# Editing an antibody Fv against Bacillus subtilis YjpA

The target is the uncharacterized protein YjpA: MYTYLMLTMRTEKFNQEHVAGHYEFLDRLQAEKRLKMFGPFSDATGGAYVIEADSLEEAAEIGHADPLVASGSSELTIKEWKLKK

The starting Fv, numbered sequentially along each chain: VH: EVQLVESGGGLVQPGGSLRLSCAASGFAFRNYIMNWVRQAPGKGLEWVGEIDSPRYGSTTHYAESVKGRFTISRDDSKNSLYLQMNSLKTEDTAVYYCARLREVKLLDGGIIKYFNPWGQGTTVTVSS VL: DIVMTQTPLSLSVTPGQPASISCKSSQSLLHSTGHNGLNWVLQKPGQSPQRLIYEVSRRGSGVPDRFSGSGSGTDFTLKISRVEAEDVGVYYCMQYYGLYTFGQGTKLEIK

Predicted complex (target, then binder):
Amino acid sequence: MYTYLMLTMRTEKFNQEHVAGHYEFLDRLQAEKRLKMFGPFSDATGGAYVIEADSLEEAAEIGHADPLVASGSSELTIKEWKLKK
Amino acid sequence: EVQLVESGGGLVQPGGSLRLSCAASGFAFRNYIMNWVRQAPGKGLEWVGEIDSPRYGSTTHYAESVKGRFTISRDDSKNSLYLQMNSLKTEDTAVYYCARLREVKLLDGGIIKYFNPWGQGTTVTVSS
Amino acid sequence: DIVMTQTPLSLSVTPGQPASISCKSSQSLLHSTGHNGLNWVLQKPGQSPQRLIYEVSRRGSGVPDRFSGSGSGTDFTLKISRVEAEDVGVYYCMQYYGLYTFGQGTKLEIK
Repeated sequence: MYTYLMLTMRTEKFNQEHVAGHYEFLDRLQAEKRLKMFGPFSDATGGAYVIEADSLEEAAEIGHADPLVASGSSELTIKEWKLKK
Repeated sequence: EVQLVESGGGLVQPGGSLRLSCAASGFAFRNYIMNWVRQAPGKGLEWVGEIDSPRYGSTTHYAESVKGRFTISRDDSKNSLYLQMNSLKTEDTAVYYCARLREVKLLDGGIIKYFNPWGQGTTVTVSS
Repeated sequence: DIVMTQTPLSLSVTPGQPASISCKSSQSLLHSTGHNGLNWVLQKPGQSPQRLIYEVSRRGSGVPDRFSGSGSGTDFTLKISRVEAEDVGVYYCMQYYGLYTFGQGTKLEIK
């Protein structure tokens, strides 16, 4: 298991209609005990969330299923890290 | 589940034409660069071409061996990828795979690309 | 076109022994970001190709840790630390630095 920072920055195609689906997606990750933290950026340019996954490939498959990303409303970038508490 | 299913392969004479289809399911097809890759009998893999997403104008690129003879297109309303093959030659005999390109954008600006998934393939035989 | 050259083209290995496959590109695959545009693809007998290793060294989901990739620039290596019967198939390197080209493939067999 590795920890992944999932950055979702708004594109020119951003549409508010996909935000509810994004939070449902996060709720499913939380129910699966994969979601560690999340939130929108205060300047409204996008948001981020942190998940556990077995590999970058798995993290990418998860993140591309996000309605914000799948719709083109946000662009996903990913960083694998060794999270400390 | 993510799936790619090719169809339209068959026997055709040299100089003939054939159109292959690839049906996609389980993912937002319109967001992905899609590719054709072929494998001649007993030979290795050969990239045939790609088509970008509509966001980037559905721009196509082709291997030199097929340029001017093959045309890739997509119908995003039907989640379908196509390969129109014209002026076919015996060396075009192969199993044709469609493949989805996954792009993973990294925080440092790097982009990782790989084909996943691949379809099961459809066989094209070009012979007299 | 970027030409990808694999050696050897065929490899016969006793189970439990290591295997190593070399892939050389006709030009550097190293981007300014420090990432190399190099993957490994496996085709098992009678099956479609499947991704194995991406971006030189990252294992695909379900790929055992006995598979490892290394290299940079023009020289890349795939290693299997202990070959098992399920590893039989043809291994291809693939570049994605400029469009896509494959190596000729290396057929791995068990002897």

All structures and binding changes here are computed predictions, not measurements.

## Mutant 1

Heavy Y114, in CDR-H3, grazes target E57. Can you tell whether Y114K improves affinity?

No, predicted affinity drops sharply, and the starting Fv remains the working design. The mutant has no reliable pose, so contacts cannot explain the loss, though the ring may matter more than its faint contact suggests.

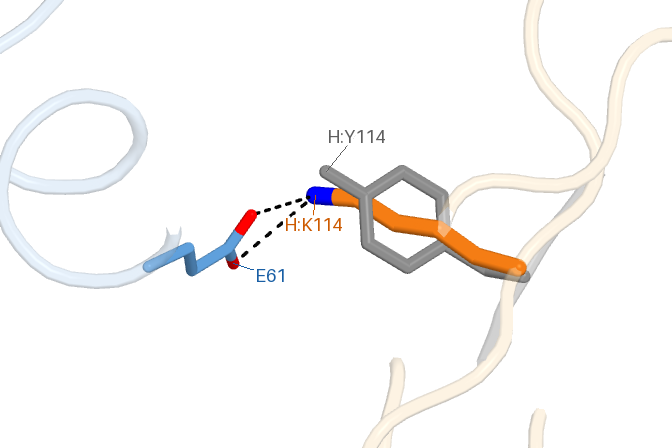
Heavy Y114K near target E61, with the old binder overlaid on the new pose, the old side chain gray, the new one orange and the target blue. These views use one predicted model apiece and draw its polar contacts as dashes; the discussion ignores those that don't recur across predictions.

## Mutant 2

Heavy A28 brushes target A70, and heavy L106 rests on target L56. Heavy R102 salt-bridges target E61 and both hydrogen-bonds and packs with target H64. Rate heavy A28H, R102Y and L106W together: do they help, hurt or change nothing?

They hurt predicted binding badly and are dropped. No dependable pose emerges. Lost charge or added bulk could be responsible, but no edit is isolated.

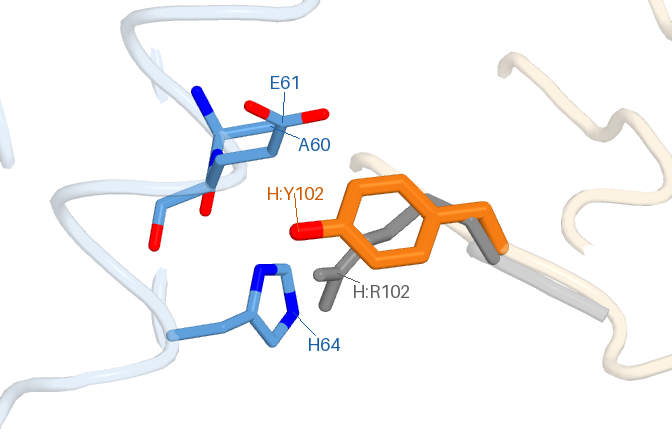
Heavy R102Y with target A60, E61 and H64.

## Mutant 3

Heavy R55 in CDR-H2 lies against target K13, and heavy R100 in CDR-H3 salt-bridges target E61. Light framework Y54 presses on target E57 and hydrogen-bonds its backbone. Does a mutant with heavy R55S, heavy R100S and light Y54H retain, exceed or fall short of the working design's binding?

It exceeds it in the prediction and becomes the working design. Heavy S55 hydrogen-bonds target K13 through its own backbone, and light H54 hydrogen-bonds target E57. Heavy S100 has no steady contact, and heavy R102 loses its hold on target H64. Removing an arginine beside target K13 may ease repulsion, though no single edit can be credited.

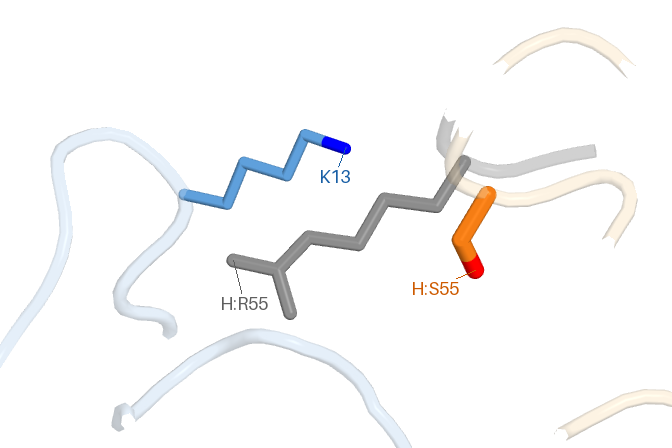
Heavy R55S beside target K13, with the old binder overlaid on the new pose.

## Mutant 4

Heavy K105 in CDR-H3 packs and forms a salt bridge with target E75, while its backbone pairs with that of target I78. Is binding lower or higher after K105H?

Predicted binding is far lower, with no trustworthy pose, so lysine stays. The shorter, mostly neutral histidine probably cannot replace the salt bridge, and its ring may fit poorly along the target strand.

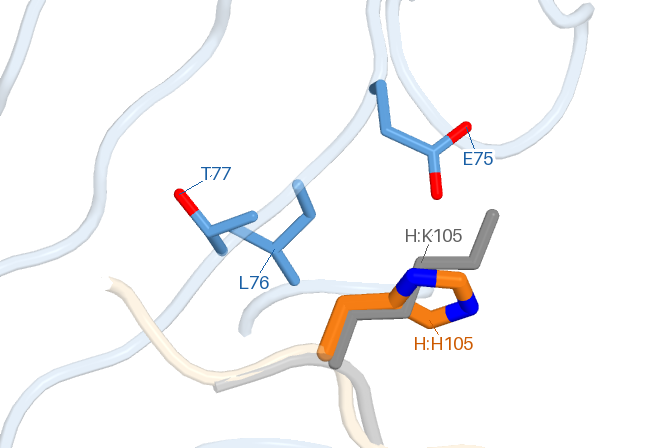
Heavy K105H with target E75, L76 and T77.

## Mutant 5

Heavy N31 rests on target A70, heavy K105 engages target E75 and I78, and light H54 hydrogen-bonds target E57. Consider heavy N31Y, heavy K105Q and light H54Y. Do they raise, lower or preserve binding?

They lower modelled binding greatly and are discarded. The complex cannot be placed with confidence. The lost charge at heavy 105 is a suspect, although this mutant alone cannot show that.

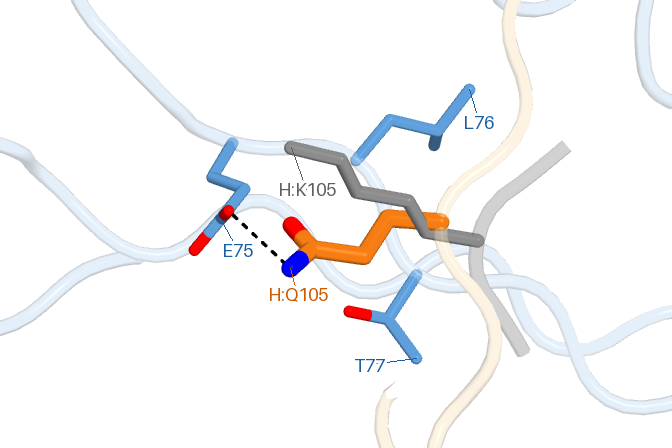
Heavy K105Q with target E75, L76 and T77.

## Mutant 6

Light H54 hydrogen-bonds target E57. Would you say that H54Y alone improves affinity?

No, predicted affinity is steady, and histidine stays. Tyrosine bonds to the backbone of target E57, while heavy N31, Y32 and S55 gain hydrogen bonds to target H64, E61 and A70, respectively. Either polar ring seems acceptable, which points to the heavy edits in mutant 5.

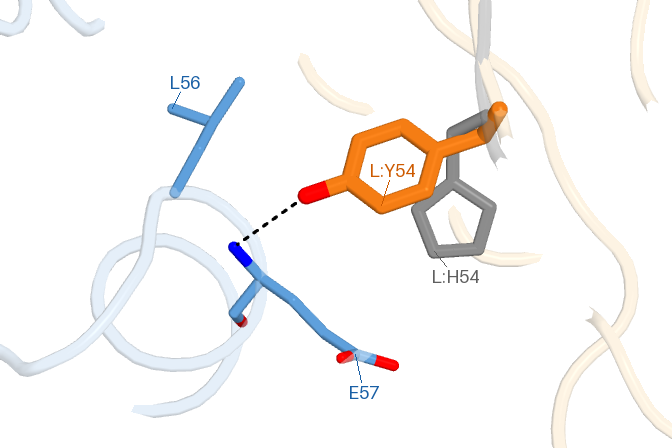
Light H54Y with target L56 and E57.

## Mutant 7

Heavy N31 in CDR-H1 sits against target A70, while heavy S100 and light G98 make no lasting target contact. Are heavy N31Y, heavy S100R and light G98S together helpful, harmful or neutral?

They are neutral in the prediction and are not kept. Heavy Y31 covers target A70, S71 and G72 and bonds to the S71 backbone. Heavy R100 regains target E61, heavy R102 regains target H64, and light S98 stays unengaged. Added contacts evidently need not bring a gain. Since N31Y is tolerated here, K105Q looks the likeliest cause of mutant 5's loss.

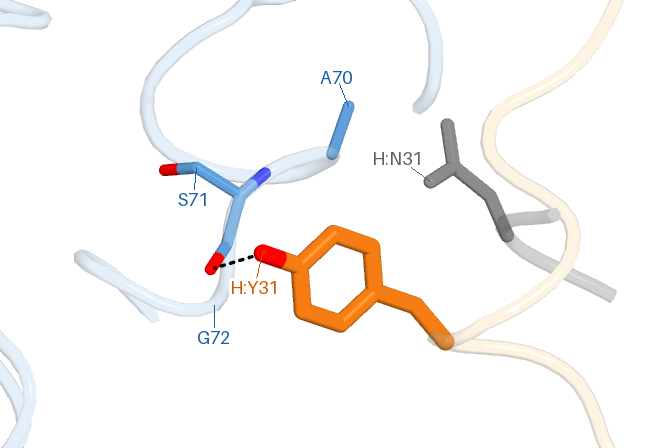
Heavy N31Y with target A70, S71 and G72.

## Mutant 8

Heavy Y32 skims target H64, the backbone of heavy E103 hydrogen-bonds that histidine, and heavy N116 just reaches target E61. With heavy Y32S, E103V and N116K, does binding match, exceed or fall short of the working design's?

Computed binding exceeds it, and all three edits carry forward. Heavy K116 salt-bridges target E57 and E61, heavy V103 only brushes target H64, and heavy S32 has no steady contact. A more positive CDR-H3 plausibly suits this acidic helix, but the edits are not separated.

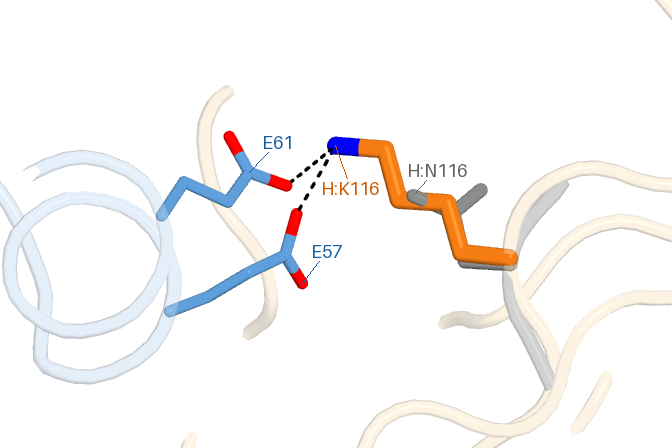
Heavy N116K with target E57 and E61.

## Mutant 9

Heavy K116 salt-bridges target E57 and E61. Is binding lower or higher after K116G?

Neither: predicted binding is essentially the same, and lysine stays. Glycine loses those bridges, but heavy R102 picks up target E61 and H64, and heavy A28 settles on target A70. These contacts may compensate, or mutant 8's gain may owe more to its other edits.

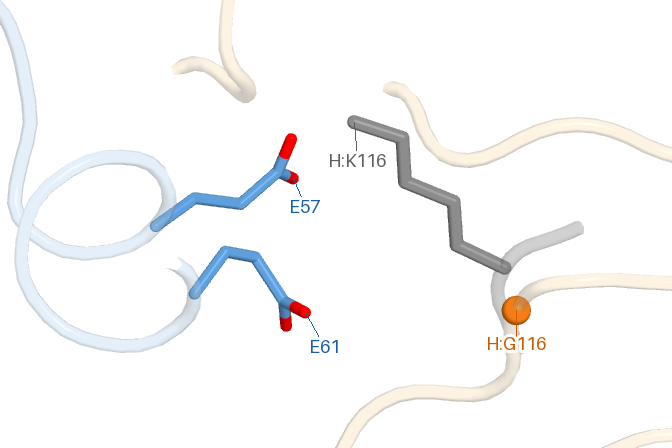
Heavy K116G with target E57 and E61.

## Mutant 10

Heavy K105 still pairs its charge with target E75 and its backbone with target I78. Consider K105L. Does it raise, lower or preserve binding?

It lowers expected binding and is rejected. Leucine keeps the backbone bond and lies against target E75 and T77, but forms no salt bridge. Together with histidine and glutamine, it suggests that this position needs positive charge.

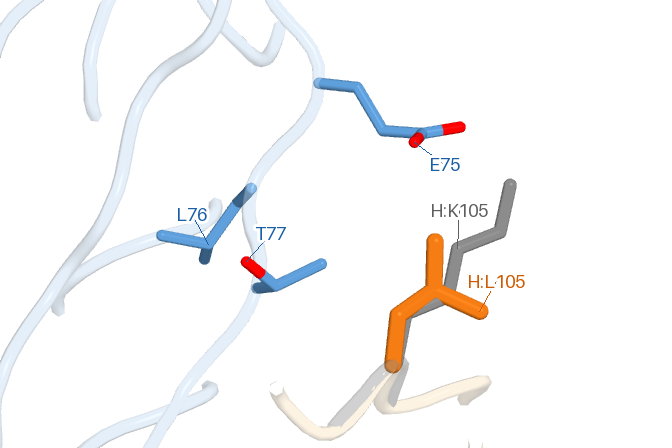
Heavy K105L with target E75, L76 and T77.

## Mutant 11

Heavy V103 in CDR-H3 makes only glancing contact with target H64. Can you tell whether V103R improves affinity?

Yes, predicted affinity improves, and arginine joins the working design. Its backbone hydrogen-bonds target H64. Heavy L107 gains packing with target T77 and light H54 with target E57, while heavy V104 loses it with target L56. Glutamate also made that backbone bond, so loop shape or attraction to the acidic helix may contribute.

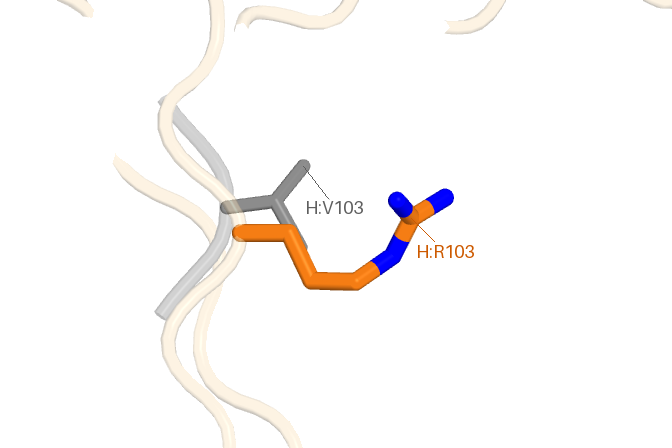
Heavy V103R, with no target residue near enough to draw.

## Mutant 12

Heavy R30 hydrogen-bonds the backbone of target S71, and heavy S55 grazes target K13 and G72. Heavy R102 salt-bridges target E61 and leans on H64. Rate heavy R30L, S55Y and R102H: helpful, harmful or neutral?

They harm predicted binding and are left behind. Heavy Y55 packs against target T11, K13 and G72, but heavy L30 loses contact and heavy H102 scarcely reaches target E61 and H64. The lost polar interactions may outweigh the new packing.

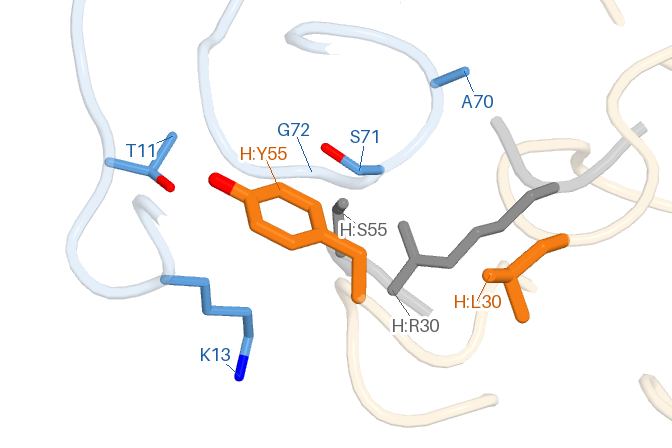
Heavy S55Y and R30L with target T11, K13, A70, S71 and G72.

## Mutant 13

In CDR-H1, heavy F27 has no steady target contact, heavy R30 bonds to the target S71 backbone, and heavy N31 brushes target H64, V69 and A70. Does a mutant with heavy F27K, R30N and N31H retain, exceed or fall short of the working design's binding?

It falls short in the prediction and is set aside. Heavy H31 nestles against target H64 and V69, bonding to the V69 backbone, while heavy K27 and N30 only skim target A70. Losing heavy R30 may again be costly, or heavy F27 may support the loop from within.

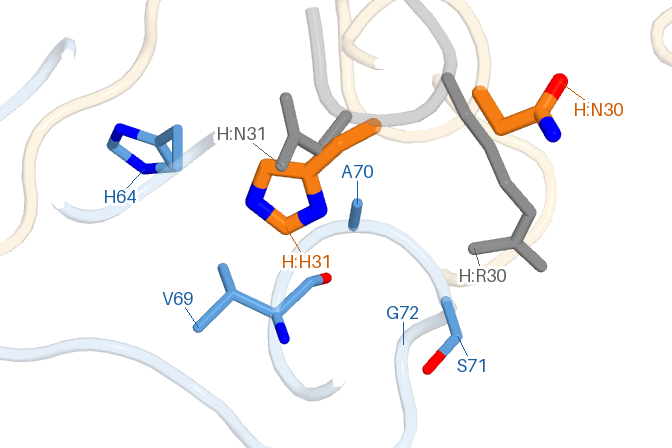
Heavy N31H and R30N with target H64, V69, A70, S71 and G72.

## Mutant 14

Heavy S55 lightly contacts target K13 and G72, heavy K116 salt-bridges target E61, and light G60 grazes target E57. Is binding lower or higher after heavy S55Q, heavy K116G and light G60A?

Modelled binding is lower, so the working design stands. Heavy Q55 makes only faint contacts around target K13 and G72, heavy G116 loses the bridge, and light A60 still grazes target E57. Heavy V104 trades target A60 for I78, and light R58 gains a salt bridge to target E80. These changes reveal no clear cause.

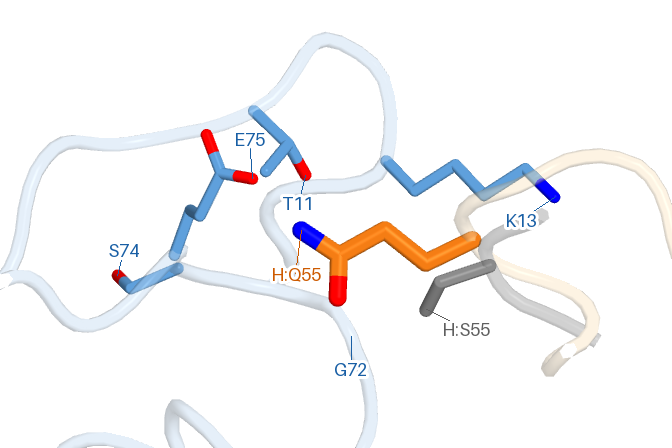
Heavy S55Q with target T11, K13, G72, S74 and E75.

## Mutant 15

Heavy A28 rests on target A70, heavy K116 salt-bridges target E61, and light R58 in CDR-L2 lies against target L56. Consider heavy A28H, heavy K116G and light R58N. Do they raise, lower or preserve binding?

They lower predicted binding steeply and are not kept. Heavy H28 meets target A65 instead, while heavy G116 and light N58 disengage. K116G alone is neutral in an earlier background, so the other edits are more suspect. A28H also features in mutant 2's large loss.

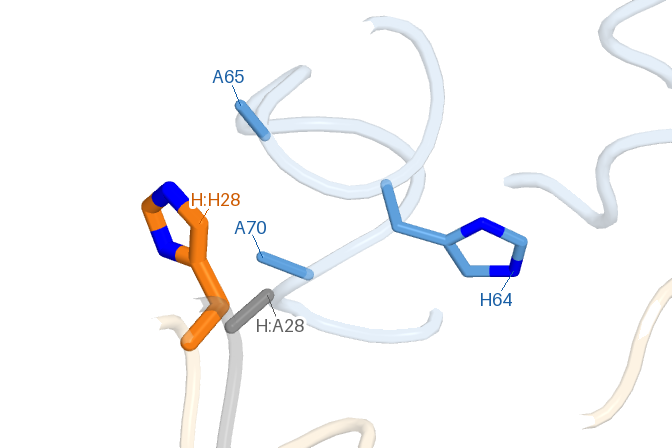
Heavy A28H with target H64, A65 and A70.

## What YjpA wants from a binder

The best design is mutant 11, predicted to bind far better than the start, with a confidently modelled interface. It carries heavy Y32S, R55S, R100S, E103R and N116K, plus light Y54H.

Its sequence: VH: EVQLVESGGGLVQPGGSLRLSCAASGFAFRNSIMNWVRQAPGKGLEWVGEIDSPSYGSTTHYAESVKGRFTISRDDSKNSLYLQMNSLKTEDTAVYYCASLRRVKLLDGGIIKYFKPWGQGTTVTVSS VL: DIVMTQTPLSLSVTPGQPASISCKSSQSLLHSTGHNGLNWVLQKPGQSPQRLIHEVSRRGSGVPDRFSGSGSGTDFTLKISRVEAEDVGVYYCMQYYGLYTFGQGTKLEIK

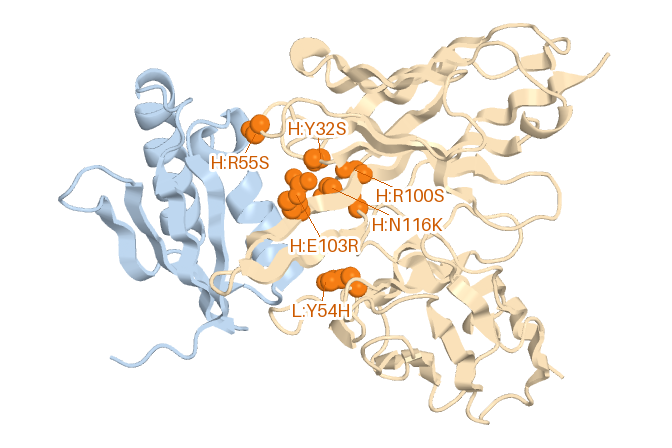
The final complex, with the target pale blue, the binder pale orange and side chains that differ from the start as orange spheres.

The predictions favor a CDR-H3 that pairs with target I78 through the backbones of heavy K105 and L107, with lysine's charge meeting target E75. Hydrophobic heavy V104 and L106 cover target A60 and L56. Around target E57 and E61, they favor aromatic heavy Y114 and basic partners such as heavy R102 and light R51, although the heavy K116 bridge appears replaceable. Arginine is preferred over valine at heavy 103, and light 54 accepts histidine or tyrosine.

Grouped edits suggest, less firmly, keeping heavy 28 and 55 small and retaining arginine at heavy 30 and light 58. Above all, the predictions argue against replacing heavy K105, putting lysine at heavy 114, or assuming that more contacts mean stronger binding.